# Interface mutations in a nanobody designed against RidA

The site on the Microbacteriaceae enamine deaminase RidA posed a mixed chemical problem. Aromatic and aliphatic side chains lay beside loops rich in acidic residues, so a binder had to cover nonpolar surface while accommodating charged groups that are costly to take out of water.

Target sequence: MTTLTIGPDRQAIVTTLWTPFYESSGVPAAIRDGDVLRATGHTGEDEDLTFSADAAHQIRRTFVNLGGTLQEAGFAWADVVELRSFHVGLRDQAEALQAIADEFLGRPLPAWTAVGVPELWDEGSVVEMSCTAVRRGR

Starting nanobody sequence: DVQLVESGGGVVQPGGSLRLSCVASGYISNFDVLGWYRQAPGKEREKVAHITRDGTTGYADSAKGRFTISRDESKNTVYLQMNSLRPEDTAAYYCRAAVYRFGREYWGQGTLVTVSS

This is the structural model for those sequences.
Amino acid sequence: MTTLTIGPDRQAIVTTLWTPFYESSGVPAAIRDGDVLRATGHTGEDEDLTFSADAAHQIRRTFVNLGGTLQEAGFAWADVVELRSFHVGLRDQAEALQAIADEFLGRPLPAWTAVGVPELWDEGSVVEMSCTAVRRGR
Amino acid sequence: DVQLVESGGGVVQPGGSLRLSCVASGYISNFDVLGWYRQAPGKEREKVAHITRDGTTGYADSAKGRFTISRDESKNTVYLQMNSLRPEDTAAYYCRAAVYRFGREYWGQGTLVTVSS
């Protein structure tokens, strides 16, 4: 994992998984600006960059992948203040989404917008999430 | 664009070995994941093995202990060494190459493996 200093108290977070994408696109896994982290949208791919046909599996993978970026940046799930999620077939995912989210998020839940979309960029991808996290003095 | 060409398939007796090769038209170092899949007649295509850019490998349960994926960047080739072959390994075998995020994936045309007495 590499952090890149890009200004006073500002870093681009580039995890090992994210490195080739960052090198080709310039988009990091997250930007940390002081005590605030803004994570790029993460998707639910497995380690072989495939997407399970099981949406619940993709939901769990999305939390794991985004959680990896949070952890590498020095943030915890409890630091997340805003979550945005995008779903192909949101209503069919709703029960699984809620159950799996409870495994990662504390109460009260972050400010959360979940929307249904016609498609995500990668074929077979049905869940994508981004977030803002804030910590103080940690 | 990227083209993948498999070779090394053929007919082999049970217990035999084959080595499949996949040559890419671009450099294999440009891909985040390289892998082998197979499809038997009347079945869904399934993963056999993958190798990531950093050399981490993963195998389907049916392949563990018998098959080994590897890569040789000097020959621009990814390999699948298949040992102790069984009739249920009979399938068309396909090479896959993928790039992370907005991921393009590329597939070869396949090479046929038949395991029979």

Every structure, and every gain, loss or lack of change described here, was estimated by computation rather than measured. Residues are numbered sequentially along each chain, not by an antibody convention, and all mutations were in the binder.

## 1. R101Y

In the starting binder, R101 of CDR3 lay against target W18 and F21, hydrogen-bonded to the G41 backbone and formed a salt bridge with E128. With tyrosine in its place, predicted affinity fell, and arginine was retained. The complex could not be modelled reliably, but losing the charge pair may have cost more than this early interface could absorb.

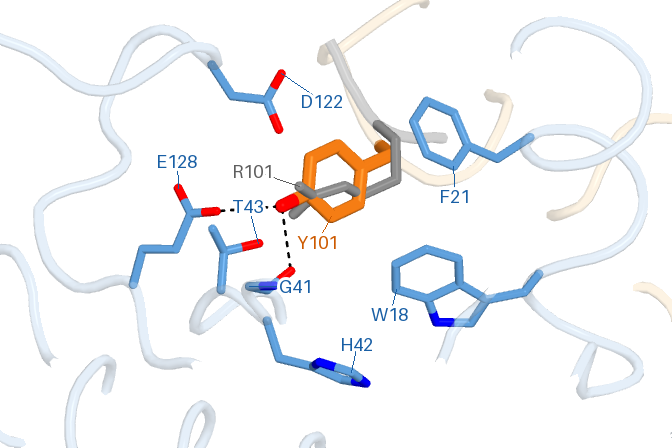
R101Y, with the old side chain in gray, the new one in orange and target residues, including W18, F21, G41 and E128, in blue. The close-ups each come from a single predicted structure, whose polar contacts are dashed; the discussion ignores those that don't recur across predictions.

## 2. H50N

Binder H50, in CDR2, rested against target D48. Asparagine was predicted to weaken binding relative to the starting design and was discarded. No dependable binding geometry emerged; one possibility is that the smaller amide could not reproduce the ring's fit against the acidic loop.

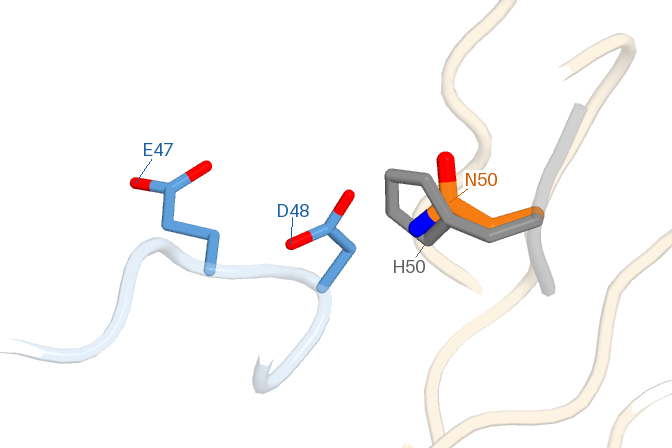
H50N beside target E47 and D48.

## 3. H50S

The same histidine, in contact with target D48, was next replaced by serine. The modelled interaction got weaker, so the starting sequence remained the best design so far. The binder's placement was again uncertain. Taken together, the two replacements suggested that a small polar group was no substitute for the imidazole ring.

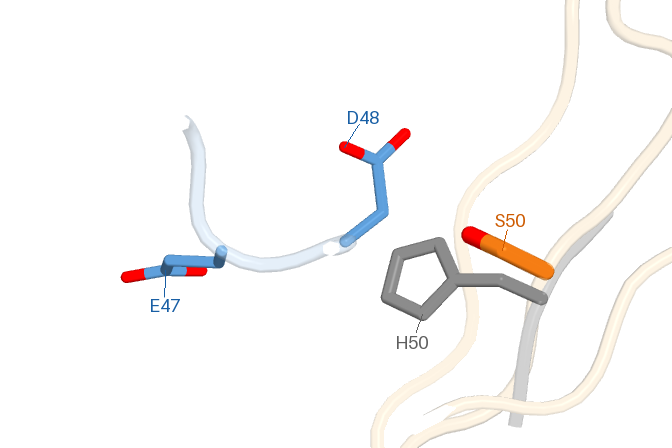
H50S with target E47 and D48.

## 4. D32N

Binder D32, in CDR1, sat against target P20. On conversion of the acid to its amide, predicted affinity rose, and D32N was carried forward.

N32 kept the proline contact, reached target L49 and hydrogen-bonded to the L17 backbone. Elsewhere, binder T52, A98 and V99 gained contacts with target E47, L49 and P20, respectively, while binder Y100 lost its hydrogen bond to target E45. Asparagine probably helped because it can donate a hydrogen bond, unlike charged aspartate, and is easier to bury among nonpolar groups.

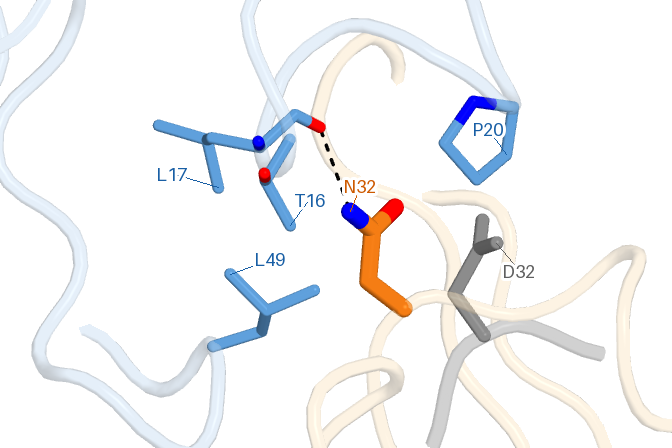
D32N among target T16, L17, P20 and L49.

## 5. T56I

Binder T56, in CDR2, only grazed target E47. Isoleucine left predicted affinity about level with the D32N design and was not adopted. Its contact with E47 was equally marginal. Binder H50 gained a hydrogen bond to target E47 and binder D54 met target T16, but binder V99 lost its contact with target P20 and binder R104 its hydrogen bond to target S24. These shifts may have offset one another.

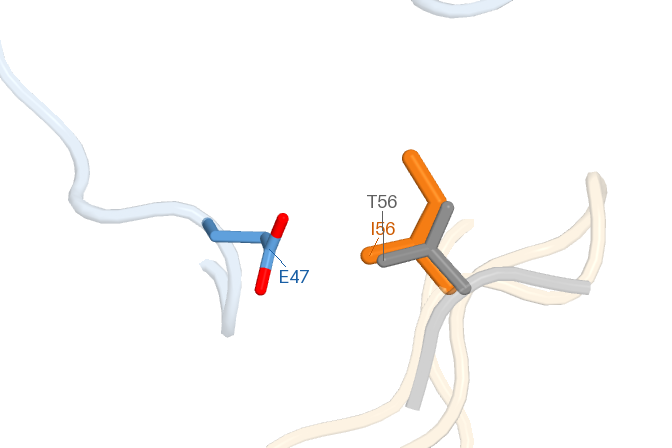
T56I near target E47.

## 6. T56S

Serine was then substituted for the same threonine at the fringe of target E47. The modelled interaction was essentially unchanged, and threonine stayed. S56 had no persistent target contact, and binder T52 no longer lay against E47. Position 56 appeared too peripheral for either mutation to matter.

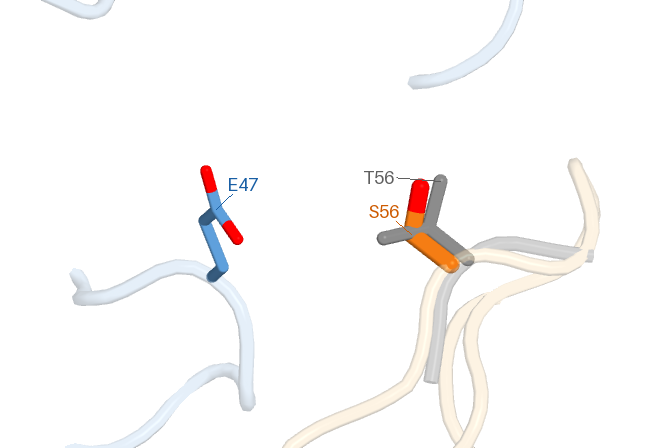
T56S near target E47.

## 7. T56S + Y100R + R101Q

This design combined T56S, near target E47, with two CDR3 mutations. Binder Y100 had touched target L17, W18, E45 and L49 and hydrogen-bonded to the T43 backbone, while binder R101 had engaged target W18, F21, G41 and E128. The combination was predicted to weaken binding and was dropped.

No trustworthy structure was obtained. Putting a charge into the largely nonpolar surroundings of position 100 and removing one from position 101 were both plausible costs, but their effects could not be separated.

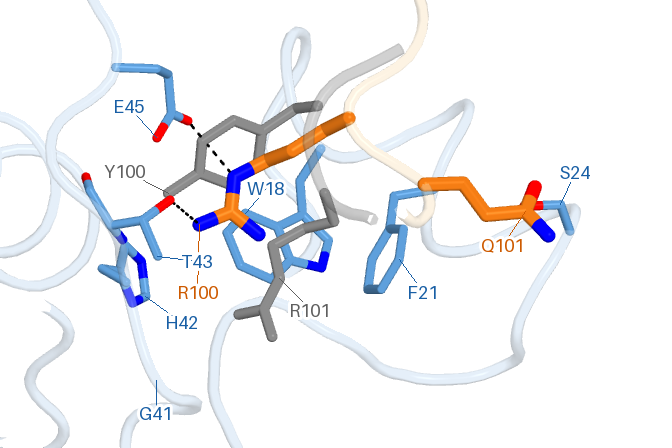
Y100R + R101Q with target W18, F21, G41, T43 and E45.

## 8. F102W

Binder F102, in CDR3, contacted target F21 and W121, and its backbone hydrogen-bonded to W121 and D122. Tryptophan made the modelled interaction stronger, and D32N + F102W became the best design so far.

W102 kept the same partners. Binder R104 gained contact with target F21, while binder T52 lost contact with target E47. The larger indole probably covered the target's aromatic surface more fully without disturbing the backbone bonds.

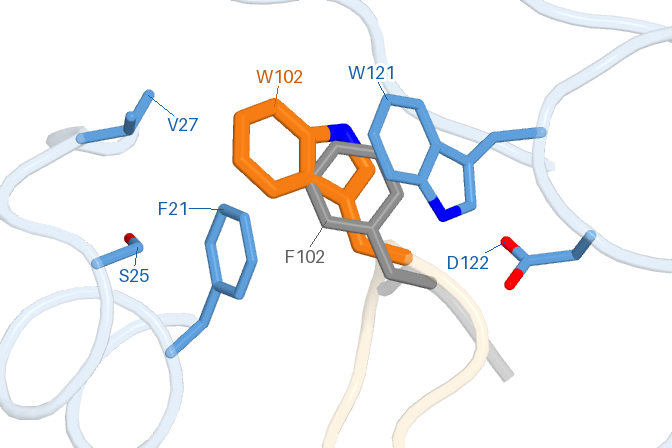
F102W amid target F21, S25, V27, W121 and D122.

## 9. N32S

Binder N32 hydrogen-bonded to the target L17 backbone and lay against P20 and L49. When it was shortened to serine, predicted affinity fell sharply, so asparagine was kept.

S32 only brushed those residues. Binder A98 lost its contact with target L49, and binder V99 those with target P20 and F21, although binder Y100 regained its bond to target E45. Serine was probably too short to reach the L17 backbone and support the nearby CDR3 packing.

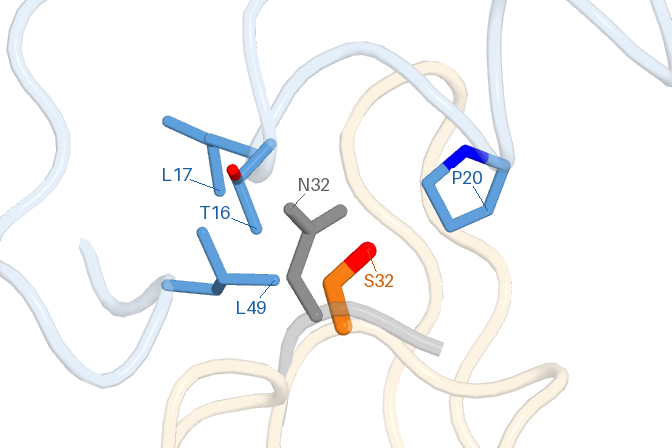
N32S with target T16, L17, P20 and L49.

## 10. R104S

Binder R104, in CDR3, touched target F21 and hydrogen-bonded to S24. Serine was predicted to leave binding much as it was and was not taken forward. S104 made only a glancing contact with target D122, while binder N30 gained a hydrogen bond to target E23. Either that bond compensated, or the arginine's contacts had contributed little.

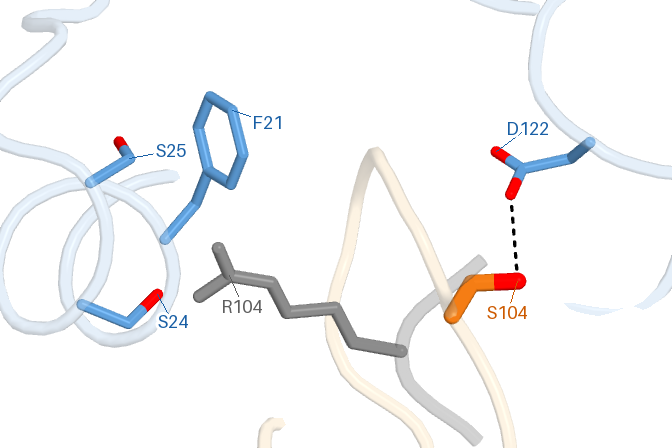
R104S near target F21, S24, S25 and D122.

## 11. N30T + Y100L + R101Y

Binder N30, in CDR1, skimmed target P20 and E23. Binder Y100 contacted target L17, W18, E45, L49 and the T43 backbone, and binder R101 met target W18, F21, G41 and E128. With all three replaced, predicted affinity held roughly steady, and the best design so far stood.

T30 grazed target P20, while L100 and Y101 preserved the packing but lost the polar bonds. Binder W102 reached target S25 but lost its backbone bond to W121, and binder V99 and R104 lost contact with target F21. R101Y had lowered predicted affinity alone in design 1, so the accompanying mutations, or the previously adopted D32N and F102W, may have cushioned it here.

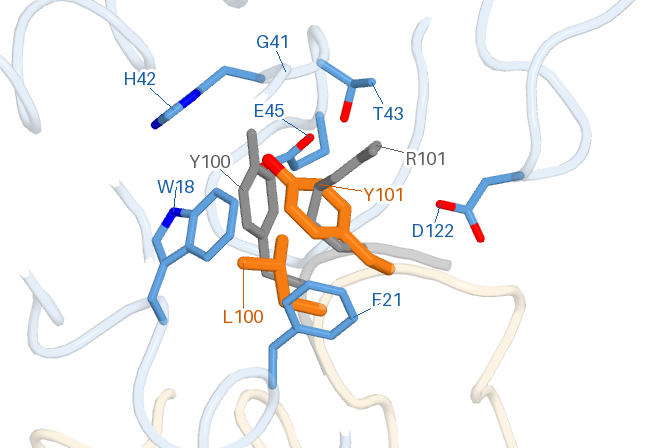
Y100L + R101Y with target W18, F21, G41, T43 and E45.

## 12. N32G

Glycine removed the binder side chain that bonded to the target L17 backbone and touched P20 and L49. The modelled interaction got weaker, and N32 was retained.

G32 made only faint contact with target L49. Binder V99 lost its packing with target P20 and F21, and binder Y100 its bond to the target T43 backbone. This again suggested that the amide supported neighboring contacts, although the contacts did not clearly explain why glycine cost less than serine.

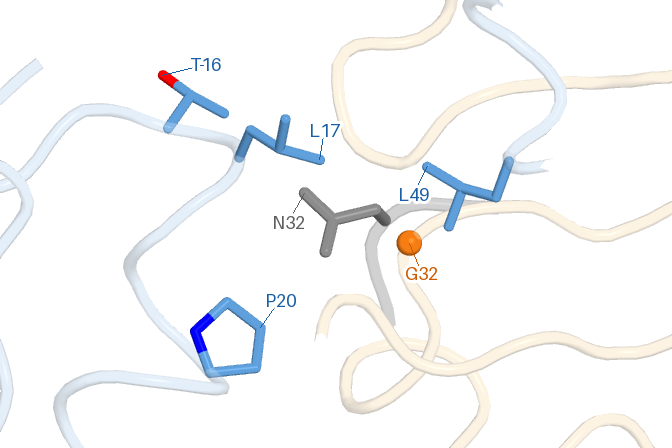
N32G among target T16, L17, P20 and L49.

## 13. F31Y

Binder F31, in CDR1, lay just within reach of target P20. Adding a hydroxyl to its ring made no appreciable difference to predicted affinity, and phenylalanine stayed. Y31 had the same slight contact, so the hydroxyl apparently found no partner on the target.

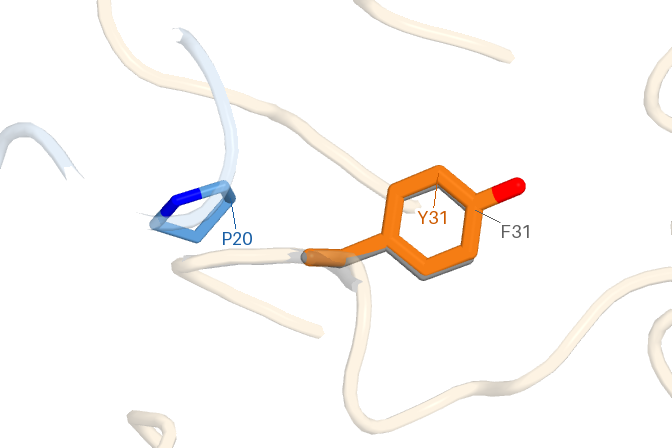
F31Y beside target P20.

## 14. F31Y + A98W + W102I

F31Y, at the edge of target P20, was joined by mutations of binder A98, which touched target L49, and binder W102, which engaged target F21, W121 and D122. Together they were predicted to weaken binding greatly, and none was kept.

The binder could not be positioned with confidence. Because F31Y alone had been neutral, the CDR3 mutations were the likelier cause. Tryptophan may have been too bulky at position 98, isoleucine may have covered too little aromatic surface at 102, or both.

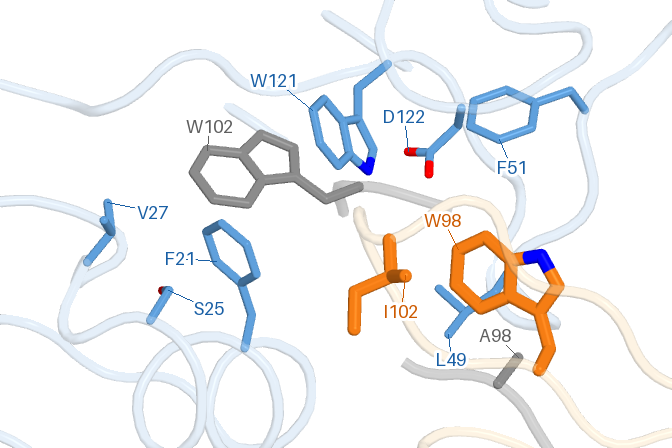
A98W + W102I with target F21, L49, F51, W121 and D122.

## 15. R53V

Binder R53, in CDR2, leaned on target P20. Predicted affinity fell with valine, and arginine remained. V53 made no lasting target contact, and binder R104 lost its contact with target F21. Since R53 had formed no salt bridge with the target, its value probably lay in the reach of its long side chain.

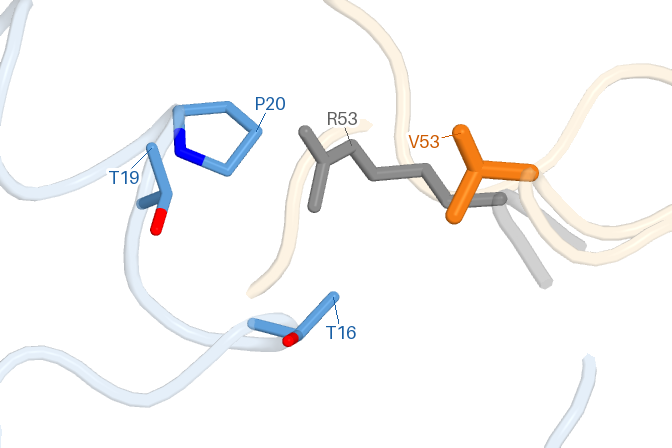
R53V near target T16, T19 and P20.

## 16. G103D

Binder G103, in CDR3, hydrogen-bonded through its backbone to target D122. Aspartate was predicted to strengthen binding, and G103D joined D32N + F102W in the best design so far.

D103 kept that bond, lay against target D122 and hydrogen-bonded to the E123 backbone. Binder R101 also gained a contact with target T43 and a salt bridge with D122. These additions apparently outweighed the repulsion between the two nearby aspartates, which the arginine may have partly offset.

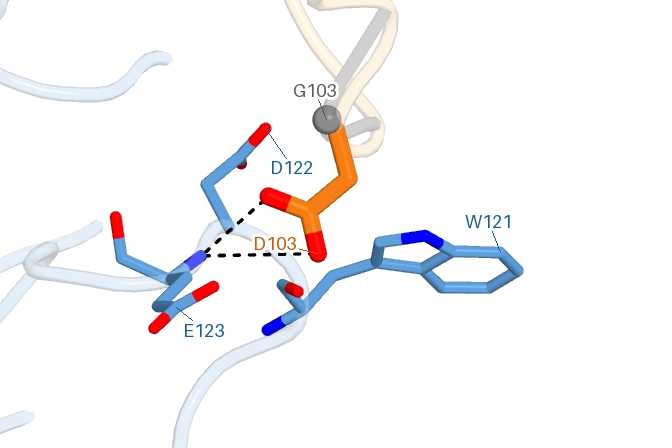
G103D beside target W121, D122 and E123.

## 17. D103T

Binder D103, close to the like charge of target D122 and bonded to the E123 backbone, was changed to neutral threonine. The modelled interaction got much weaker, so aspartate was kept.

T103 hydrogen-bonded to target D122 through both backbone and side chain. However, the E123 bond disappeared, as did binder R101's packing with target T43 and salt bridge with D122. This network seemed to matter more than relief of the repulsion, and threonine's branching may also have strained the loop.

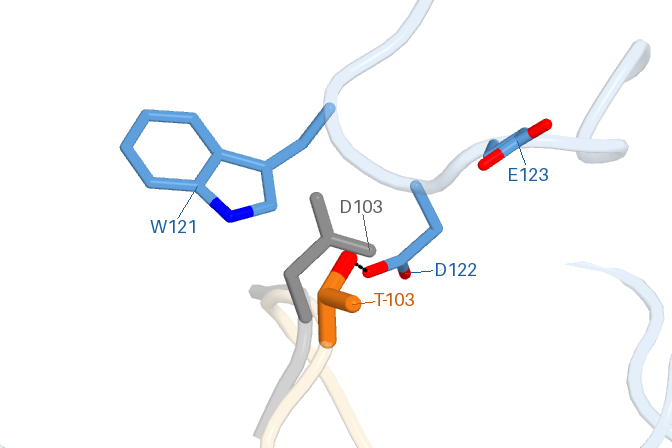
D103T with target W121, D122 and E123.

## 18. I28L + Y100I + R101K

Binder I28, in CDR1, had no stable target contact. Binder Y100 touched target L17, W18, E45 and L49 and bonded to the T43 backbone. Binder R101 contacted target W18, F21, G41 and T43 and formed salt bridges with D122 and E128. Predicted affinity rose with the triple mutation, which was adopted.

L28 remained away from the interface. I100 lay against target L17, W18, F21 and L49, giving up T43 and E45. K101 kept the links to target W18, F21, G41 and E128 but not T43 or D122, and binder D103 came near the like charge of target E123. A better nonpolar fit with the E128 salt bridge preserved was a possible explanation, but the contacts did not settle it, and no single mutation could be credited.

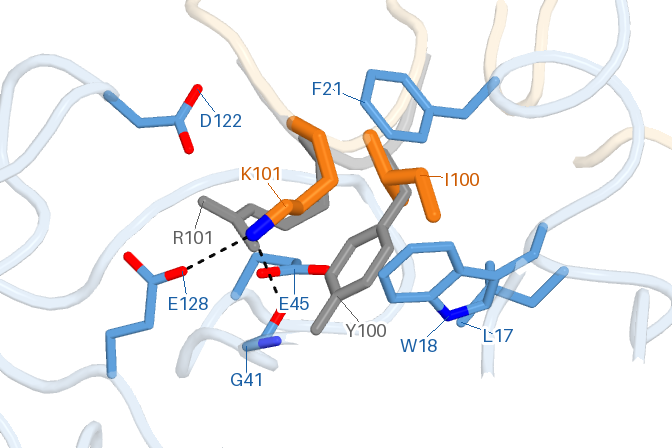
Y100I + R101K among target L17, W18, F21, G41 and E128.

## What the predictions favored

The best design overall carried I28L + D32N + Y100I + R101K + F102W + G103D. Its predicted affinity was far higher than that of the starting nanobody, and its interface was modelled with confidence.

Final sequence: DVQLVESGGGVVQPGGSLRLSCVASGYLSNFNVLGWYRQAPGKEREKVAHITRDGTTGYADSAKGRFTISRDESKNTVYLQMNSLRPEDTAAYYCRAAVIKWDREYWGQGTLVTVSS

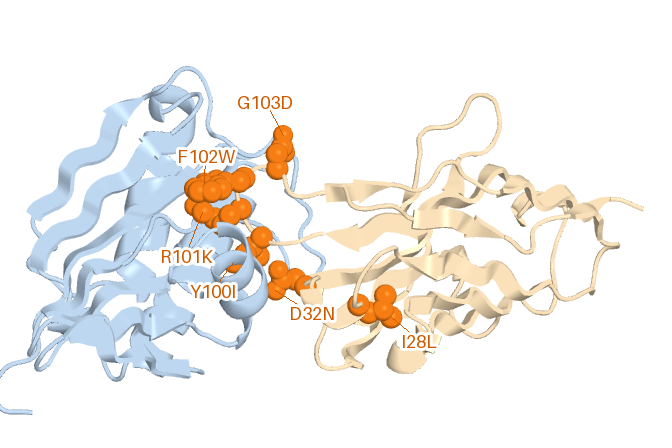
The whole final complex, with the target in pale blue, the binder in pale orange and side chains that differ from the start as orange spheres.

CDR3 carried much of the modelled interface. The predictions favored tryptophan at binder position 102, against target F21 and W121, and aspartate at 103, where it bonded to the target backbone despite neighboring acids. They also favored a combination with a hydrophobic residue at 100, against target L17, W18, F21 and L49, and a long cation at 101, reaching target E128. That cation was dispensable in one combination.

Outside CDR3, the preferred binder residues were asparagine at 32, bonding to the target L17 backbone, histidine at 50, against target D48, and a long side chain such as arginine at 53, over target P20. Binder V33, K47 and R96 also held the target loop containing D48 and L49, but were never varied. The single mutations at binder positions 31, 56 and 104 made little predicted difference.

The predictions argued against shrinking binder residues 32, 50 or 53, or replacing D103 with threonine. With less certainty, because these mutations appeared only in combinations, they also disfavored bulk at 98, arginine at 100, glutamine at 101 and loss of the aromatic ring at 102.